Editing a minibinder against the biofilm protein TabA

The binder covers a surface of bacterial TabA made of strands, loops and a short helical stretch, where charged side chains lie among leucines, prolines and other nonpolar groups. The 92-residue minibinder meets it mainly with helices 1, 4 and 5. All structures and effects on binding described here are computed, and none is measured at the bench.

Target sequence: MFLSDLTSWRARTPVLPQAVARALAALETRALDTLPPGRYPLDEEGMFLLIQELVTRPLADSRPEAHRDHADIQIVLAGRERFGMAAPDAALAPVDDLLATRDIAFYPTPTREWFVDLQPGQLAIFYPGDLHRPCVAVDAPAPVRKAVVKIHRRLLGL

Starting binder: SAKEVLRAAFEVFERNVKANPEAFKGLFKFAGSTKNPKDATKEEIEEVFLRLIKKSKKLDKRELSKILDPDEDFSFHVQLVDPLRYLYRLLK

Predicted complex (target, then binder):
């Protein structure tokens, strides 16, 4: 897991995976604020961009999730979003396992969960297996617009 | 308030349908609509939205995954189950 933002991430390039840095650089040519919700290719196989508009909800109504085959770069574009986070836990069994068909599994609440609130332009990176609990309301439920970059694990040497 | 959250959720749903109608064909059929999402009025979209909320109480992520077009959004539709269940509690 790693926290950054769209204006300062280049200073951290020496400690970012090269595929992550390439993905963030590719976003600089995209009209993130105006793209309709949907799925968009990026310039290399194994990367794609999702534009999402959602309404945040109480913590109890969001479920921790993880991916097997992709890393996420979760970027708030408008509104605010709270993320629950935890390290991979082999003892934590999923409650819904769709990894084979949709590259996602859903989990009960991890015992060592921590939280971050992202404002527009801020981002969090979740690697394969990292537990993340998205779309939590910072205050009251409210609209949020975000970009999610998916990076296939083969580009990360995983 | 619950009414304000439900209105915001509908407006977001409507924008998502209008932005990418093809992604919603399976959900419209699942909700019992005969309408193509690209041709649906605001009122028809709202009817689908309310039907999806009411169906979410018994919605299974695995069953929803089987209904959806395999070429549709990566995990989009299975990620709708928990938001729809939350909205169901607000309708009560």
């Amino acid at each position: 897991m790693f926290l950054s933002d769209l204006t300062s991430w280049r200073a951290r390039t020496p400690v970012l995976p090269q595929a992550v840095a390439r993905a963030l650089a590719a976003l600089e040519t995209r009209a993130l604020d105006t793209l309709p919700p949907g799925r968009y290719p990026l310039d290399e196989e194994g990367m794609f961009l999702l534009i999402q508009e959602l309404v945040t909800r109480p913590l109890a109504d969001s479920r921790p999730e993880a991916h097997r085959d992709h890393a996420d770069i979760q970027i708030v574009l408008a509104g605010r979003e709270r993320f629950g986070m935890a390290a991979p836990d082999a003892a934590l069994a999923p409650v819904d396992d769709l990894l084979a068909t949709r590259d996602i599994a859903f989990y009960p609440t991890p015992t060592r969960e921590w939280f971050v609130d992202l404002q527009p332009g801020q981002l969090a990176i979740f690697y394969p297996g990292d537990l993340h609990r998205p779309c939590v309301a910072v205050d009251a439920p409210a609209p949020v617009r975000k970009a999610v970059v998916k990076i296939h694990r083969r580009l990360l040497g995983l | 308030s619950a009414k304000e959250v439900l209105r915001a959720a509908f407006e977001v749903f409507e924008r998502n349908v209008k932005a990418n109608p093809e992604a919603f064909k399976g959900l419209f059929k699942f909700a019992g609509s005969t309408k193509n999402p690209k041709d649906a009025t605001k009122e028809e979209i709202e009817e689908v939205f309310l039907r999806l909320i009411k169906k979410s109480k018994k919605l299974d992520k695995r069953e929803l995954s089987k209904i959806l077009d395999p070429d549709e959004d990566f995990s989009f539709h299975v990620q709708l189950v928990d938001p729809l269940r939350y909205l169901y509690r607000l309708l009560k």

Each mutant is made from, and compared with, the working design, meaning the best one so far.

1. R15F replaces a helix 1 arginine that forms a salt bridge with target Glu53. The predicted grip on the target loosens sharply, and no reliable pose emerges. Phenylalanine cannot pair with a carboxylate, so this salt bridge probably helps anchor helix 1. Arg15 stays.

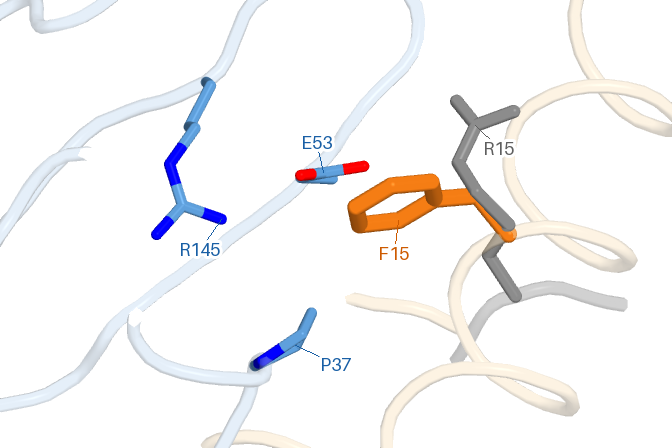
R15F beside target Pro37, Glu53 and Arg145, with the old side chain gray, the new one orange and target residues blue. In every panel, a dashed line is a polar contact in that particular model; the description keeps to bonds found in a majority of the models.

2. In N16K/Y86E, binder Asn16 starts against target Pro37, hydrogen-bonded to the Glu53 backbone, while binder Tyr86 lies on target Arg57, Pro58 and Asp61. The model suggests affinity far lower than before, and the binder's placement is uncertain. Trading a ring for an acid near Asp61 may be costly, though Lys16 could share the blame. Both edits are dropped.

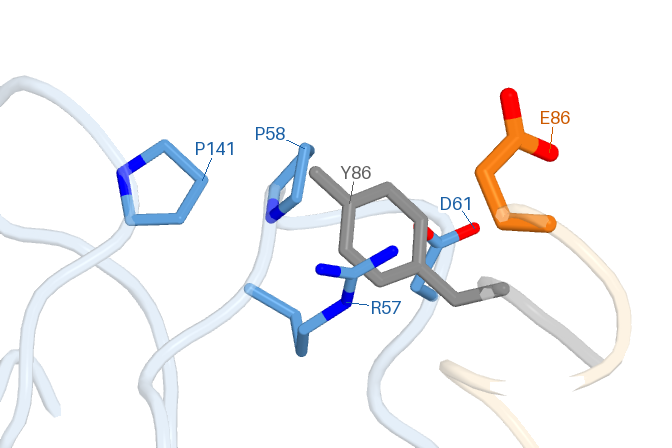
Y86E with target Arg57, Pro58, Asp61 and Pro141.

3. A9S/K61Y changes Ala9, which grazes target Val55, and helix 4's Lys61, which touches target Phe106 and pairs with Asp96 close to the like-charged Arg63. With these edits, the binder is predicted to hold the target more firmly. Ser9 remains peripheral, Tyr61 rests on Phe106, and binder Arg62 takes over the Asp96 salt bridge. Aromatic packing may help, but neither edit is tested alone. This becomes the working design.

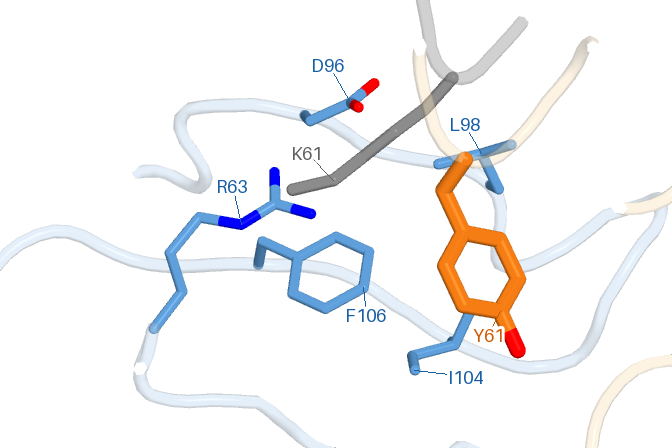
K61Y among target Arg63, Asp96, Leu98, Ile104 and Phe106.

4. Y61R/F76Q replaces the tyrosine on target Phe106 and a helix 5 phenylalanine that skims target Leu50 and Gln52. What this does to modelled binding is leave it about as is. Arg61 keeps the Phe106 contact and pairs with Asp96, perhaps offsetting repulsion from target Arg63, while Gln76 meets target Gly38. A ring at 61 is apparently not the only option. Neither edit is kept.

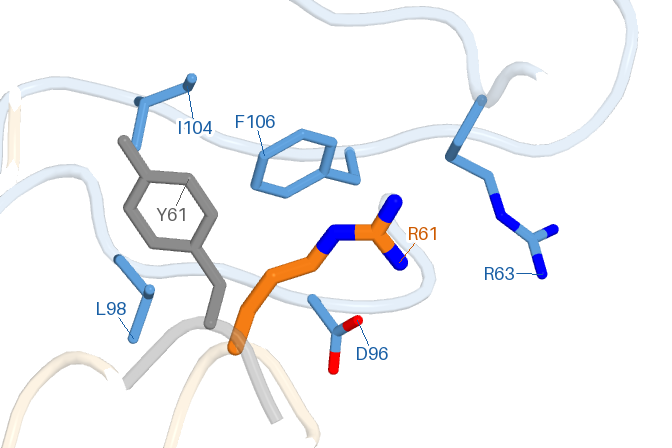
Y61R among target Arg63, Asp96, Leu98, Ile104 and Phe106.

5. Y86G removes the helix 5 side chain spanning target Arg57, Pro58, Asp61 and Pro141. With it, predicted binding weakens greatly. Gly86 hardly reaches Asp61, and new contacts elsewhere do not compensate. The lost packing is the likely cause, perhaps compounded by glycine's poor fit in helices. Tyr86 stays.

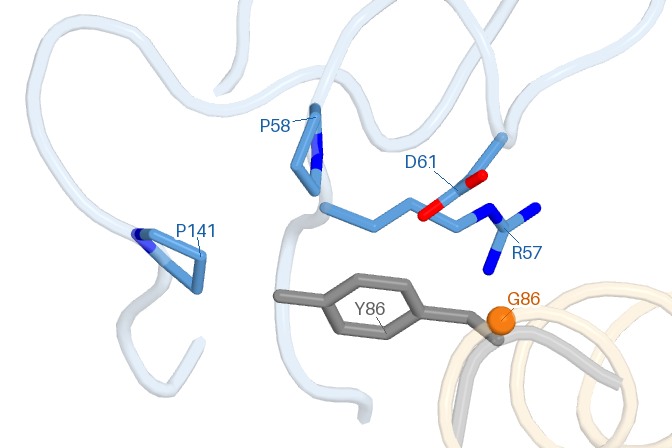
Y86G with target Arg57, Pro58, Asp61 and Pro141.

6. E72Y/S75E alters binder Glu72, a loop residue brushing target Arg102, and Ser75, which has no lasting contact in the working design. The modelled grip neither tightens nor loosens appreciably. Tyr72 stays at the fringe. Glu75 touches target Ile104, hydrogen-bonds to His67 and pairs with Lys150, but nearby target acids Glu65 and Asp72 may cancel the benefit. The mutant is set aside.

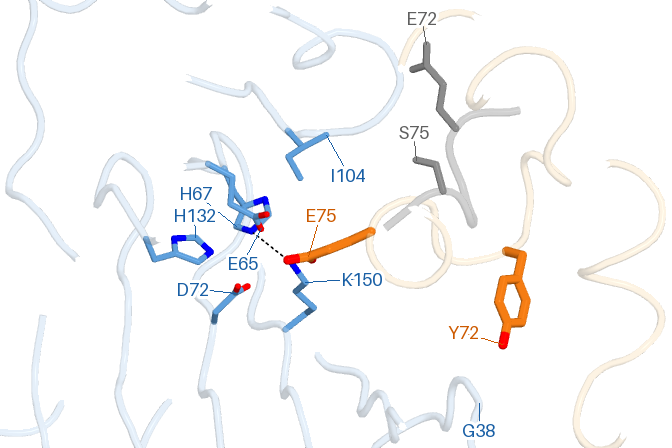
S75E and E72Y, with the old binder overlaid on the new pose, near target Gly38, Glu65, His67, Asp72, Ile104 and Lys150.

7. N20S/R89W changes a loop asparagine at the edge of target Pro37 and Gly38, and a helix 5 arginine paired with target Asp61. The model suggests much lower affinity. Ser20 gains a hydrogen bond to the Pro37 backbone, whereas Trp89 finds no stable partner. The broken salt bridge is the more plausible cause, although the edits are not separated. Both are discarded.

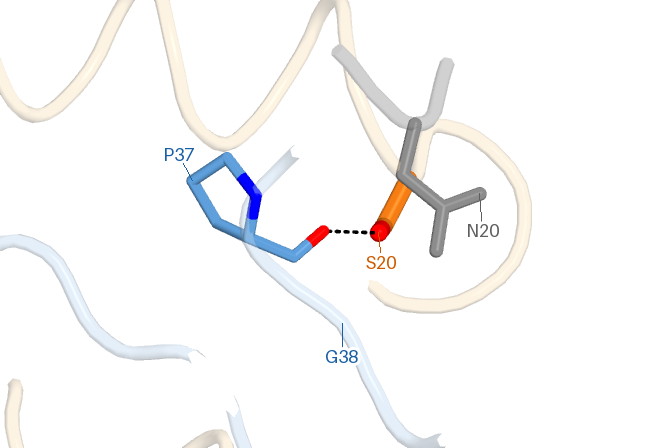
N20S beside target Pro37 and Gly38.

8. In R62Y/F76I, binder Arg62 begins paired with target Asp96 and against Leu98, and binder Phe76 lightly touches target Leu50 and Gln52. The binder is predicted to hold the target about as firmly. Tyr62 keeps the Leu98 contact without the salt bridge, binder Tyr61 joins it there, and Ile76 only grazes target Gly38. Extra packing may substitute for the charge pair. The working design is unchanged.

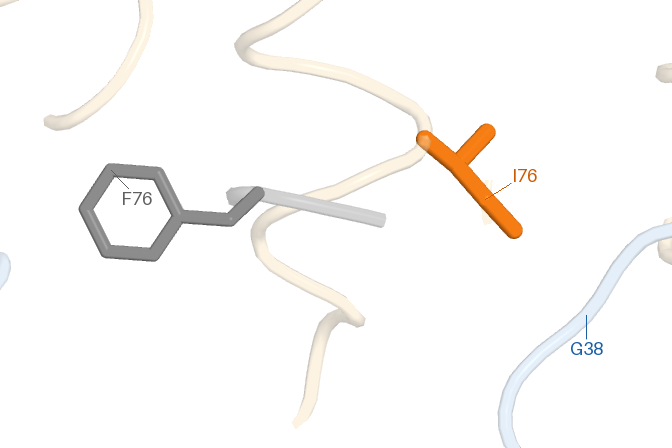
F76I near target Gly38, with the old binder overlaid on the new pose.

9. A8L/S75D changes helix 1's Ala8, scarcely touching target Val55 and Pro143, and the still unengaged Ser75. The computed effect is to strengthen binding. The pose shifts, Leu8 packs against Pro143, and binder Arg62 hydrogen-bonds to the target Asp97 backbone. Asp75 sits near the like-charged target Glu65, so leucine's added nonpolar contact is the easier explanation, though unproven. Both edits enter the working design.

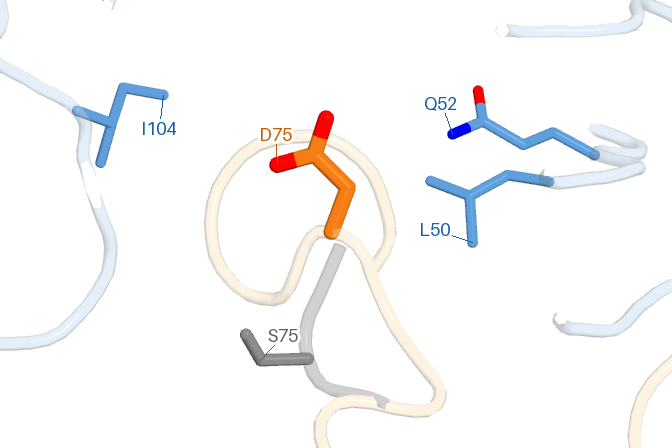
S75D near target Leu50, Gln52 and Ile104, with the old binder overlaid on the new pose.

10. A19F/E63G replaces binder Ala19, which sits on target Pro37, and binder Glu63, in faint contact with target Thr101. Predicted binding weakens. Phe19 covers both target Pro36 and Pro37, Gly63 has no lasting contact, and the pose moves, drawing binder Ser65 and Lys66 out of their packing on target Arg102 and Thr101. The bulky ring may displace the binder, or glycine may destabilize helix 4. Neither is retained.

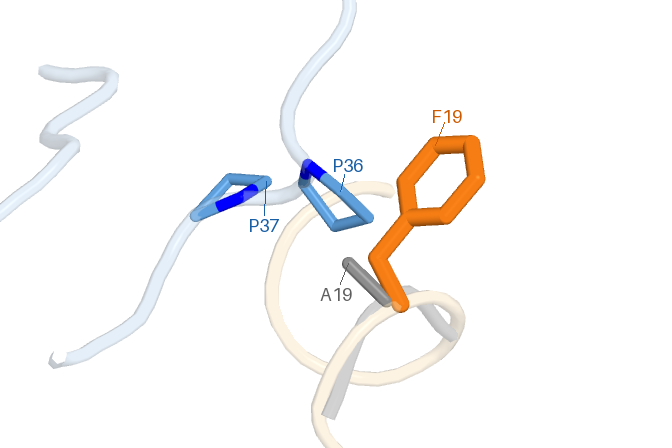
A19F with target Pro36 and Pro37.

11. N16R/Q79H changes binder Asn16, on target Pro37 and the Glu53 backbone, and binder Gln79, which hydrogen-bonds to target Gln52 and lies against Leu54. The predicted grip loosens. Arg16 preserves both contacts, but in a shifted pose His79 exchanges its partners for target Glu65 and Pro134. Leaving the strand may be the cost, though either edit could contribute. The mutant is dropped.

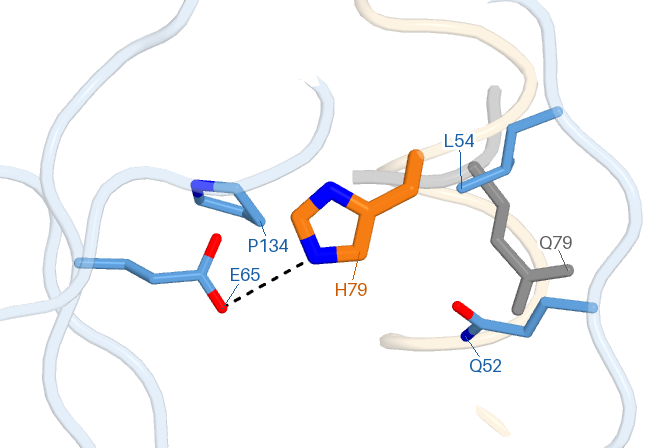
Q79H among target Gln52, Leu54, Glu65 and Pro134.

12. D71L/Y86H alters a loop aspartate just reaching target Arg39 and the tyrosine on target Arg57, Pro58 and Asp61. The model suggests lower affinity than before. The pose shifts, Leu71 makes only glancing contacts, and His86 keeps just a faint touch on Asp61. The smaller ring seems unable to cover this patch, consistent with Y86G. The working design stands.

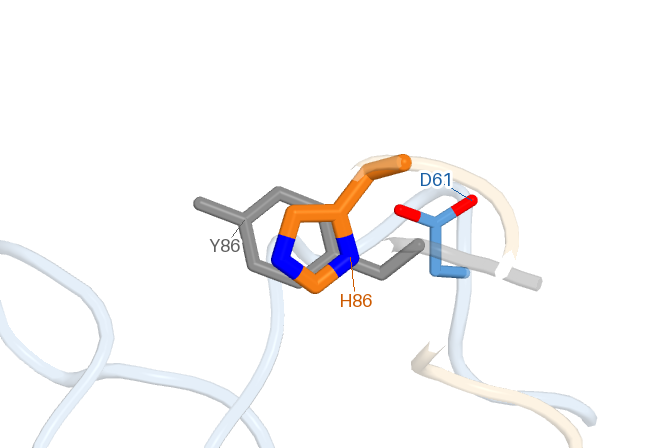
Y86H near target Asp61, with the old binder overlaid on the new pose.

13. R62K/Y86A edits Tyr86 on that same patch, along with binder Arg62, which now engages target Asp96, Leu98 and the Asp97 backbone. The binder is predicted to hold the target less firmly. Lys62 loses both polar contacts and only skims Leu98, while Ala86 touches Asp61 alone. Both losses plausibly count, and both edits are left behind.

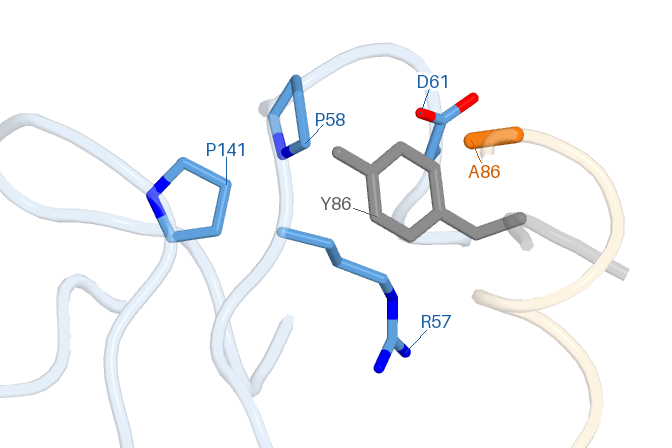
Y86A with target Arg57, Pro58, Asp61 and Pro141.

14. V12I/K38E changes binder Val12, seated on target Glu53, Leu54 and Val55, and Lys38, a binder loop residue with no persistent target contact. The modelled effect is to weaken binding. Ile12 has the same partners and Glu38 still has none, so their contacts do not explain the result. The pose does shift, and binder Asp69 loses a salt bridge to target Arg102. Neither edit is kept.

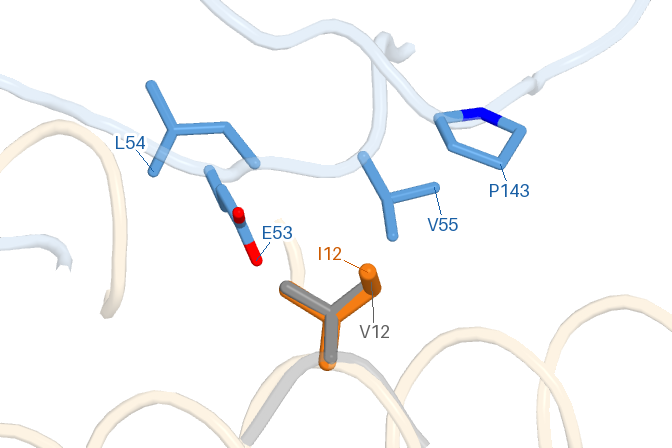
V12I with target Glu53, Leu54, Val55 and Pro143.

15. P83Q replaces a proline inside helix 5 that rests on target Arg57. With it, predicted binding improves. Gln83 packs against target Val55, and in the shifted pose binder Tyr61 meets target Arg63, Leu98 and Phe106. Similar Tyr61 contacts also arise in weaker mutants, so a likelier reason is that glutamine reaches a new partner and restores a backbone NH, letting the helix settle. This becomes the working design.

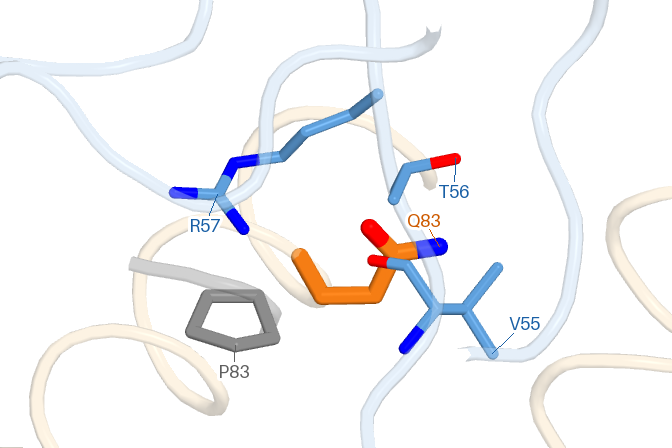
P83Q beside target Val55, Thr56 and Arg57.

16. L68I/E72A changes two binder loop residues: Leu68, whose backbone hydrogen-bonds to target Arg102, and Glu72, which brushes the same arginine. The predicted grip is essentially unchanged. Ile68 keeps the bond, as suits a main-chain contact, and Ala72 grazes target Arg39. Binder Asp71 loses its backbone bond to Arg39 at little apparent cost. The edits are not adopted.

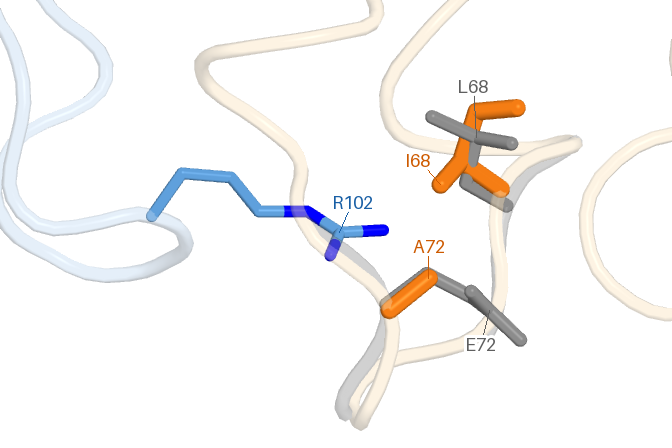
L68I and E72A near target Arg102.

The best design overall is mutant 15, carrying A8L/A9S/K61Y/S75D/P83Q. It is predicted to bind far better than the starting binder, with a confidently modelled interface.

Final binder: SAKEVLRLSFEVFERNVKANPEAFKGLFKFAGSTKNPKDATKEEIEEVFLRLIKKSKKLDYRELSKILDPDEDFDFHVQLVDQLRYLYRLLK

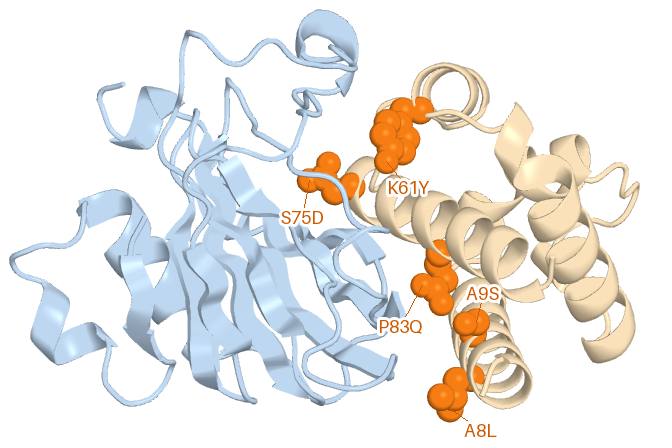
The whole final complex, with the target pale blue, the binder pale orange and side chains that differ from the start as orange spheres.

The predictions favor a binder that combines charge pairs with broad packing. The clearest requirements, each tested alone, are Arg15 opposite target Glu53 and a large side chain at 86, where tyrosine covers target Arg57, Pro58, Asp61 and Pro141. Also isolated is the preference for glutamine over proline at 83, next to target Val55. Paired edits add weaker support for Arg89 at target Asp61, Gln79 near target Leu54, and nonpolar Leu8 and Val12 on target Pro143 and the Glu53–Val55 strand.

On helix 4, the predictions accept tyrosine or arginine at 61 against target Phe106, and at 62 against target Leu98. The following loop holds target Arg102 through its backbone and tolerates the changes tried at 68 and 72. Binder Asp75 reaches target Lys150 in the final model, but neighbouring target acids leave its value uncertain.

The predictions argue against exchanging Arg15 or Arg89 for aromatics, shrinking or acidifying position 86, and possibly placing glycine within the contacting helices. An added contact is not enough by itself, since several mutants gain one and still lose predicted affinity.